Q: The target is bacterial pyrimidine (deoxy)nucleoside triphosphate pyrophosphohydrolase.

Target sequence: MKRQRATVIVEIDGKILLVENRGGLLLLPGGGINADESHAQAAARELTEETRLLCASLQFLFSHESQTNCHHVFRASASGTPLAGDDAMALHFFARGDLPLSARMSAATRQIIERFEDTCPAAAG

Starting minibinder sequence: SLDGVKLTKDEKAAVKETTELLEKFKKSKSKKDEKAFIDFAKKALIVALGIDPGKVTEKDEDIISHFIDQFVYGPFLTVLDIFRMIKLHTQ

Here is the predicted structure of the unmutated complex.
């Protein structure tokens, strides 16, 4: 059975916000879903825990499955100044064509961003 | 950069075994080989990430799961590259 994860795309100044985990891998903000919360509630909670942004709205986009995870992917609007929170070692801001960041991304994050950009590219900017 | 990250004998053994189990799973696509790969990879990652094996948290599981996925789907980084990256960022 695959681990269920809420995963969040948020754009800041036209760039997608990524979080760096303890092992140096770059991921979209997100995490596990608690027993008493919806997927959307988990998305909002994890976004704030990891980036200190206040989630204003969420739109479910799609689910993405990897070997061990099922990602429930949301597009978020948020306010505040992004700052690395609890388990985030650093924040990164990804623009298309940033090869150094792309090389450090998890495969799931890269695939999710590619799908997002193929279906909703300019509408976010 | 990653090429400069030196691994111990035990770390090299973990890379070798993870790689062998991954390649066996990719070739067979069987549940048996998948389980063998995932079970070993999880143990190896617990050591590499400095996690207490008796106190694996939900946040630890999140990190581990992403690295296991990266072994399977990551075209830019080999198993060796991933263990070097972990060492660079944890030590």
């Amino acid at each position: 059975m695959k681990r269920q994860r809420a995963t969040v795309i948020v754009e800041i100044d036209g760039k997608i916000l990524l979080v760096e985990n303890r092992g140096g891998l770059l991921l979209l903000p997100g995490g596990g879903i608690n027993a008493d919360e919806s997927h959307a509630q988990a998305a909002a909670r994890e976004l704030t825990e990891e980036t200190r942004l206040l989630c204003a709205s969420l739109q479910f986009l799609f689910s993405h499955e990897s070997q061990t995870n099922c990602h429930h992917v949301f597009r978020a609007s948020a306010s505040g100044t992004p700052l690395a929170g609890d388990d985030a070692m650093a924040l990164h801001f990804f623009a298309r064509g940033d090869l150094p960041l792309s090389a450090r991304m998890s495969a799931a994050t890269r695939q999710i961003i590619e799908r997002f950009e193929d279906t909703c590219p300019a509408a976010a900017g | 950069s990653l090429d400069g990250v030196k691994l111990t004998k035990d770390e090299k053994a973990a890379v070798k075994e993870t790689t062998e189990l991954l390649e066996k799973f990719k070739k067979s696509k069987s549940k048996k080989d998948e389980k063998a790969f995932i079970d070993f990879a999880k143990k190896a990652l617990i050591v590499a990430l400095g996690i207490d094996p008796g106190k694996v948290t939900e946040k630890d599981e999140d990190i581990i799961s992403h690295f296991i996925d990266q072994f399977v789907y990551g075209p830019f980084l080999t198993v060796l590259d991933i263990f070097r990256m972990i060492k660079l960022h944890t030590q």

A: All structures and binding effects here are model predictions, so experiments might show something different.

Q: True or false: I68S, D69E and Y73E would cost the binder some of its binding.

A: False; predicted binding is retained, and the parent sequence, the best design so far, stays as it is. Binder Ser68 gives up isoleucine's packing against target Thr68, but Glu69 preserves aspartate's hydrogen bonds to target Ser66, Thr68 and Asn69. Binder Glu73 loses tyrosine's packing on that loop and bonds to the backbone of target Gln67. The surviving polar network may explain the tie.

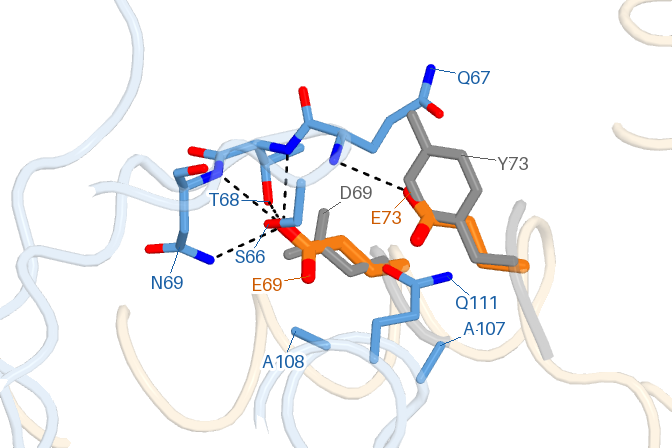
D69E and Y73E beside target Ser66 to Asn69, with old side chains gray, new ones orange and target residues blue. The close-ups each come from a single predicted structure, whose polar contacts are dashed; only those that persist from model to model count as bonds in the text.

Q: True or false: the E58D, F76T variant would outperform the parent sequence.

A: False, it is predicted to underperform. Binder Glu58 forms a salt bridge with target Arg3 and a hydrogen bond to the backbone of target Gly32, which the shorter aspartate hardly reaches. Binder Thr76 also loses phenylalanine's packing against target Ala103 and Arg110. Either loss could matter.

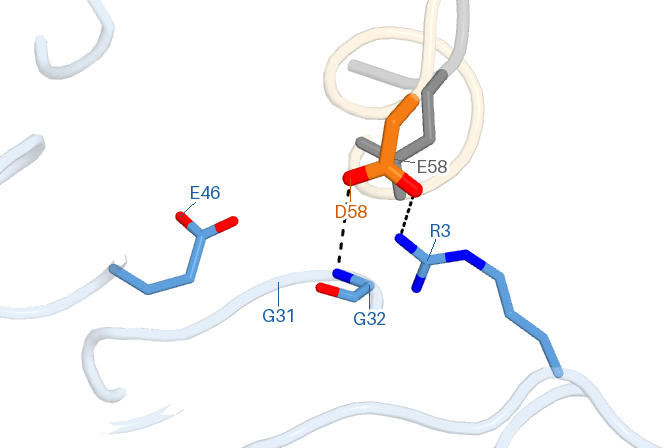
E58D near target Arg3 and Gly32.

Q: How would I63R, G74R and F76E change the binder's engagement with the target?

A: They weaken modelled engagement. Binder Glu76 trades ring packing for a salt bridge with target Arg110, and Arg74 adds hydrogen bonds to the target backbone at Ala103 and Met105. However, binder Arg74 sits near target Arg110, while position 63 shifts from target Asn21 to Arg22. Repulsion between arginines may outweigh the new bonds.

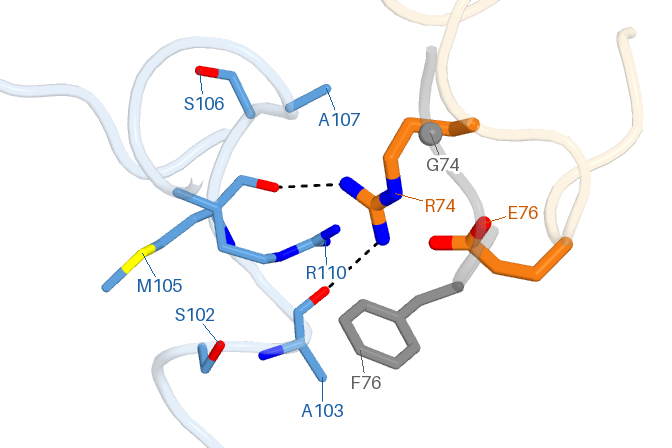
G74R and F76E near target Ala103, Met105 and Arg110.

Q: Tag the S65Y, D69L variant with one of: better, worse, tie.

A: Worse, by a large predicted margin. In the parent sequence, Ser65 and Asp69 on helix 3 hydrogen-bond to the target around Thr68 and Asn69. The variant cannot be placed reliably, so its contacts are unknown. Leucine's side chain cannot form hydrogen bonds, and tyrosine may be too bulky here.

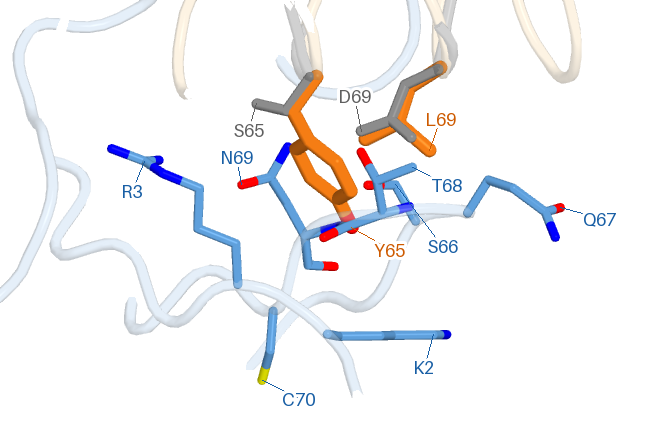
D69L and S65Y, overlaid on the parent pose, near target Ser66 to Asn69.

Q: Do E58K, H66F and Y73D leave binding intact?

A: No, they impair predicted binding. Binder Lys58 loses the salt bridge to target Arg3. Binder Phe66 extends its packing to target His71 and Ser106 but lacks histidine's hydrogen bond to target Arg5, and Asp73 only grazes the loop that tyrosine covers. The extra packing apparently fails to repay these losses.

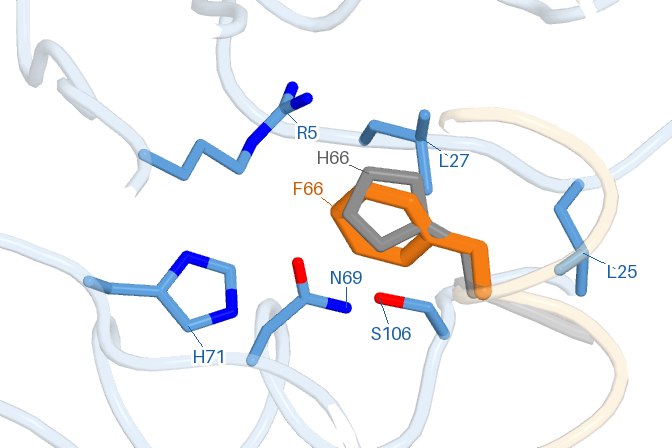
H66F among target Arg5, Leu27, His71 and Ser106.

Q: Can you tell me whether G50R, M85T and I86L damage the interface?

A: Yes, binding is expected to suffer. On binder helix 4, Met85 rests against target Gly24 and Leu25, and the shorter threonine loses that contact. Binder Leu86 settles against target Gly23, Arg50 finds no steady partner, and binder Thr90 leaves target Arg22. A poorer fit of helix 4 is one possible cause.

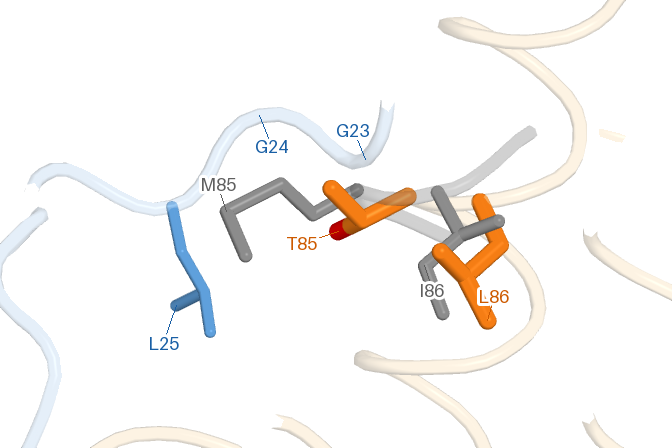
M85T and I86L beside target Gly23, Gly24 and Leu25.

Q: True or false: E17K, Y73E and L77Y would cost the binder some binding.

A: False; it gains predicted binding, and this variant becomes the parent sequence. Binder Glu73 still lies against target Ser66 but exchanges tyrosine's contacts with target Gln67 for a hydrogen bond to its backbone. Binder Lys17 has no steady target contact, Tyr77 only brushes target Ala103, and binder Met85 loses its packing. These contacts do not explain the gain.

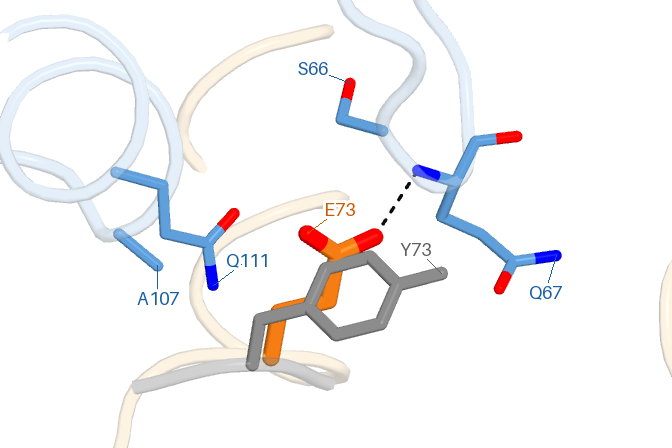
Y73E beside target Ser66 and Gln67.

Q: True or false: the E34D, I63V, E73R variant would outperform this new parent sequence.

A: False, it is predicted to underperform badly. Binder Asp34 loses glutamate's hydrogen bond to target Gln67, and Val63 keeps contact with target Asn21 but not Arg22. Binder Arg73 bonds to the target backbone at Glu65 instead of Gln67 and approaches target Lys2. Shorter side chains and charge repulsion may both contribute.

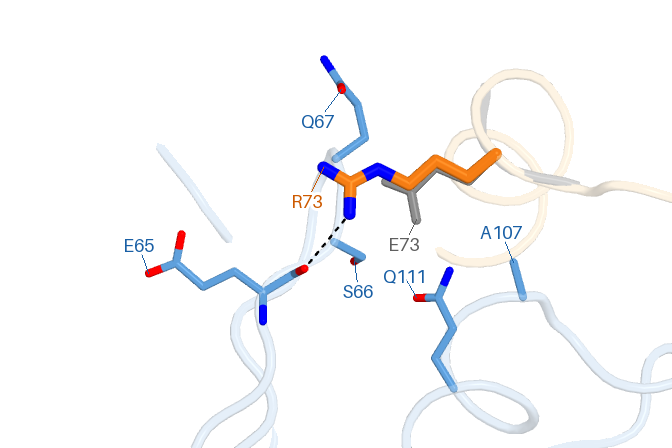
E73R near target Glu65, Ser66 and Gln67.

Q: How would K59Y, I63Q and D69T change engagement?

A: They greatly weaken computed engagement, leaving no dependable binding geometry. In the parent sequence, Lys59 pairs with target Glu49, Ile63 leans on target Asn21 and Arg22, and Asp69 bonds to the target's Ser66 to Asn69 stretch. Neutral, branched threonine probably cannot reproduce that network, though the other mutations may share the blame.

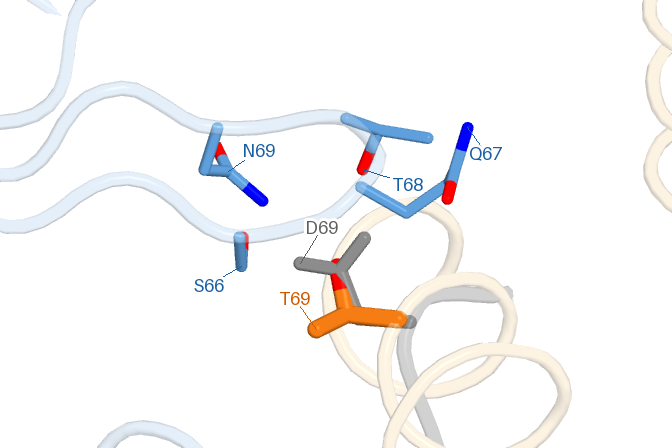
D69T, overlaid on the parent pose, beside target Ser66 to Asn69.

Q: Is the D62Q, P75E variant better, worse or a tie?

A: Better in the predictions, so both mutations join the parent sequence. Binder Gln62 gives up aspartate's salt bridges to target Arg3 and Arg5, and Glu75 only skims target Arg110, where proline makes closer contact. Binder Met85 regains packing against target Gly24. Glutamate may suit the positive charge nearby, but the contacts offer no clear explanation.

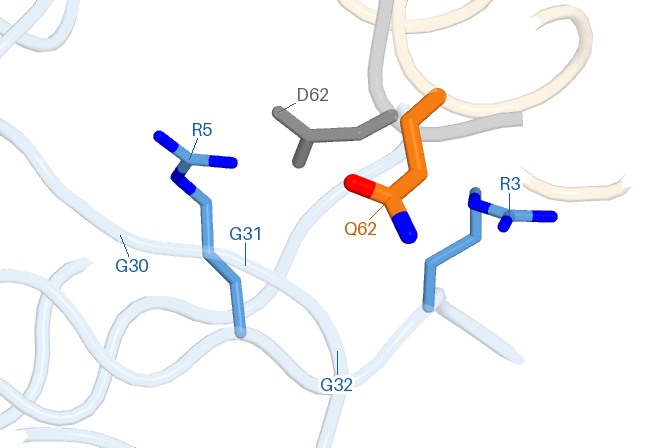
D62Q near target Arg3 and Arg5.

Q: Do E58R and D69E leave binding intact?

A: No, they severely impair modelled binding. Binder Arg58 loses the salt bridge to target Arg3 and, despite a hydrogen bond to target Asn34, lies near the like charge of target Arg45. Binder Glu69 still bonds to target Ser66 and Asn69 but lets go of Gln67 and Thr68. Since D69E also appears in an earlier tie, the charge reversal is a plausible culprit, although Glu69 fits less well here too.

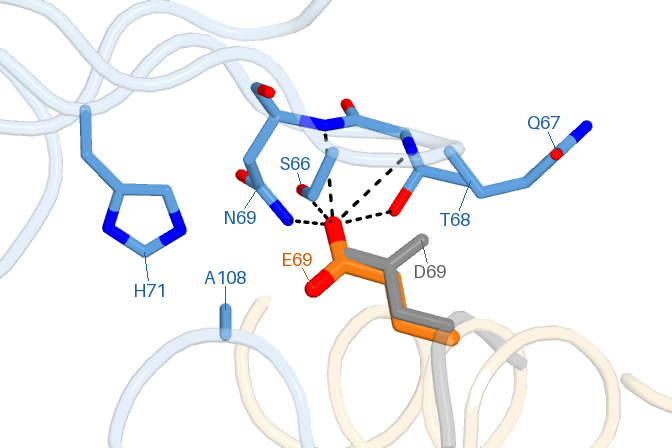
D69E beside target Ser66, Gln67, Thr68 and Asn69.

Q: Would E61L, D69G and F76W damage the interface?

A: Yes, predicted binding suffers heavily, and no trustworthy bound arrangement emerges. Binder Glu61 has little target contact to lose, whereas glycine removes the whole hydrogen-bonding side chain of Asp69. Tryptophan may also fit poorly where binder Phe76 meets target Ala103 and Arg110. These effects cannot be separated.

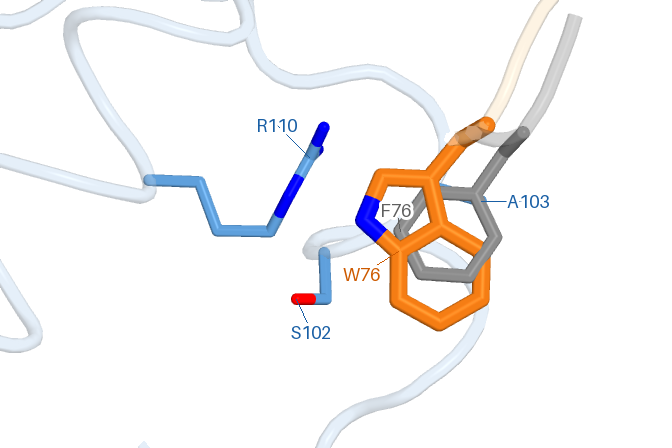
F76W, overlaid on the parent pose, near target Ser102, Ala103 and Arg110.

Q: True or false: I63T and L88K would cost the binder some binding.

A: False; computed binding is retained, and the parent sequence is unchanged. Binder Thr63 loses isoleucine's packing against target Arg22 and only grazes Asn21, which suggests that packing is dispensable. Binder position 88 has no steady target contact with either side chain.

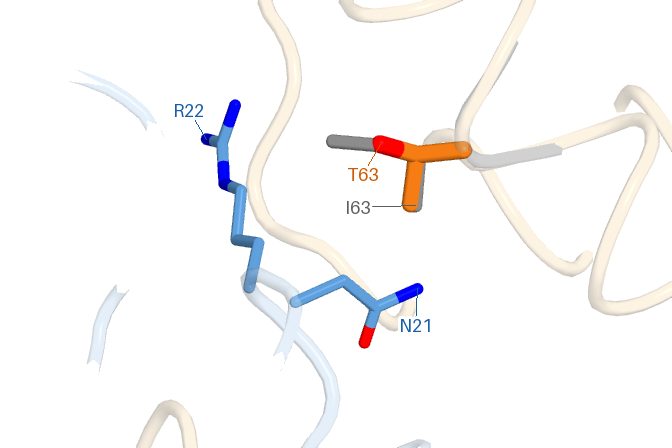
I63T beside target Asn21 and Arg22.

Q: True or false: the I51G, E61P, E73R variant would outperform the parent sequence.

A: False, it is predicted to fall far short, and its placement is uncertain. Binder Ile51 and Glu61 scarcely meet the target, but glycine could loosen the binder's loop and proline could disrupt helix 3. Arginine also reverses the charge of binder Glu73 beside target Ser66 and Gln67, as in an earlier large loss.

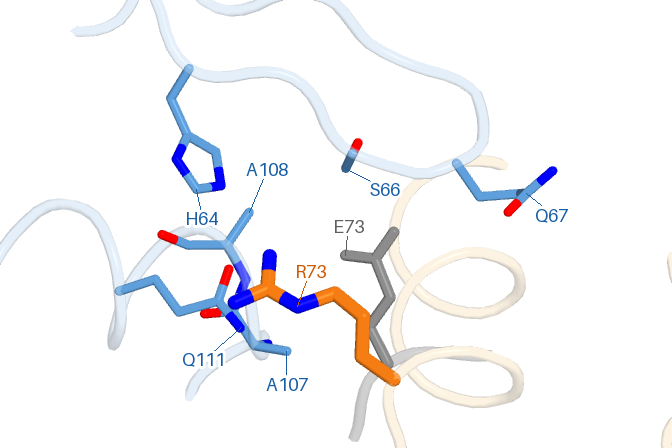
E73R, overlaid on the parent pose, near target His64, Ser66 and Gln67.

Q: How would E73D and F76N change engagement?

A: They leave predicted engagement about the same, so neither is carried forward. Binder Asp73 keeps the hydrogen bond to the backbone of target Gln67 but loses packing against Ser66. Binder Asn76 loses the ring's contacts with target Ala103 and Arg110, while binder Tyr77 gains a hydrogen bond to that alanine's backbone, which may compensate.

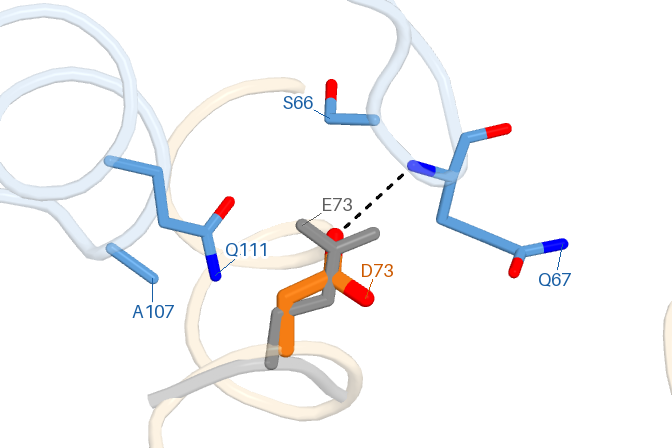
E73D beside target Ser66 and Gln67.

Q: Tag the D60G, H66N variant: better, worse or tie.

A: Worse, according to the predictions. Binder Gly60 loses aspartate's salt bridge to target Arg22 and may make helix 3 less stable. Binder Asn66 still touches target Leu27 but lacks histidine's hydrogen bond and packing with target Arg5. Losing hold of either arginine could account for the drop.

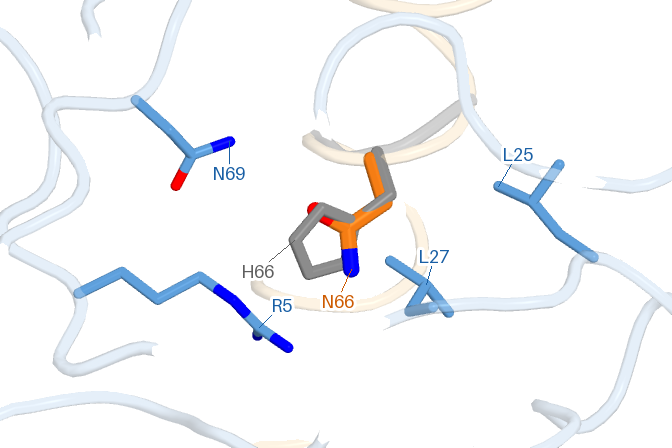
H66N near target Arg5 and Leu27.

Q: Do F25L, I68K and E73K leave binding intact?

A: No, predicted binding falls sharply, with no reliable picture of the complex. In the parent sequence, Phe25 rests on target Gln67, Ile68 on target Thr68, and Glu73 on target Ser66. All the mutations therefore affect the same target loop, and smaller or positively charged side chains plausibly cradle it less well.

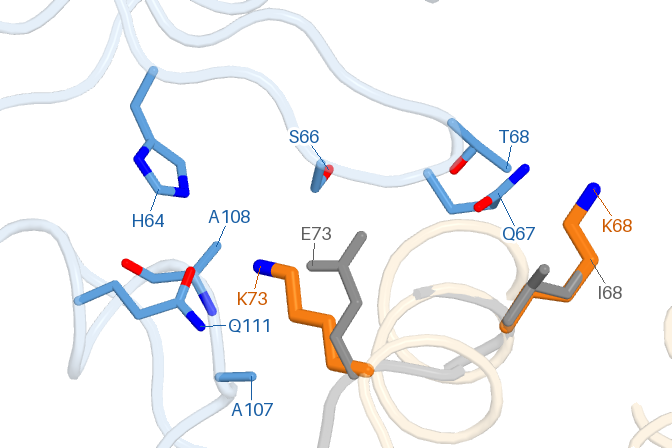
E73K and I68K, overlaid on the parent pose, near target Ser66, Gln67 and Thr68.

Q: Which design comes out best overall?

A: The one carrying E17K, D62Q, Y73E, P75E and L77Y, which is predicted to bind far better than the start, with a confidently modelled interface. Its mutations arrive in groups, so none earns individual credit.

Its sequence: SLDGVKLTKDEKAAVKKTTELLEKFKKSKSKKDEKAFIDFAKKALIVALGIDPGKVTEKDEQIISHFIDQFVEGEFYTVLDIFRMIKLHTQ

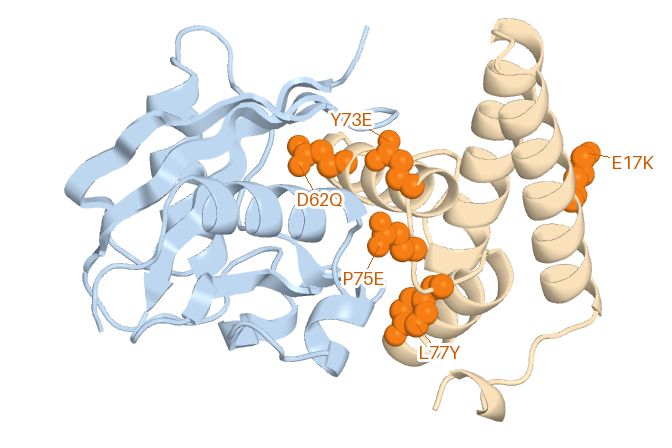
The final complex, with the target pale blue, the binder pale orange and side chains that differ from the start as orange spheres.

Q: What does this target want from a binder?

A: The predictions favor an interface built on helix 3, with binder Asp69 hydrogen-bonding to the target's Ser66 to Asn69 stretch. Every variant with an uncharged residue there fares far worse, and glutamate is tolerated in only one of two settings. Binder Phe25, Glu34, Ser65, Ile68, Val72 and Glu73 surround the same stretch. At binder position 73, glutamate is favored and aspartate is sometimes tolerated, while arginine and lysine appear only in large losses.

The predictions also favor partners for the target's arginines: a long acidic side chain at binder position 58 for Arg3, histidine at 66 for Arg5, and possibly aspartate at 60 for Arg22. Binder Phe67, Gln70, Met85 and His89 add packing around target Gly23 to Leu25. Some contacts look negotiable, since the binder can give up the salt bridges of Asp62 or the packing of Ile63, Ile68 or Phe76 in suitable combinations.

The things to avoid are new positive charges beside the target's basic residues, shortened side chains that no longer reach their polar partners, and glycine or proline within helix 3. Each of these preferences is inferred from mutations made in combination.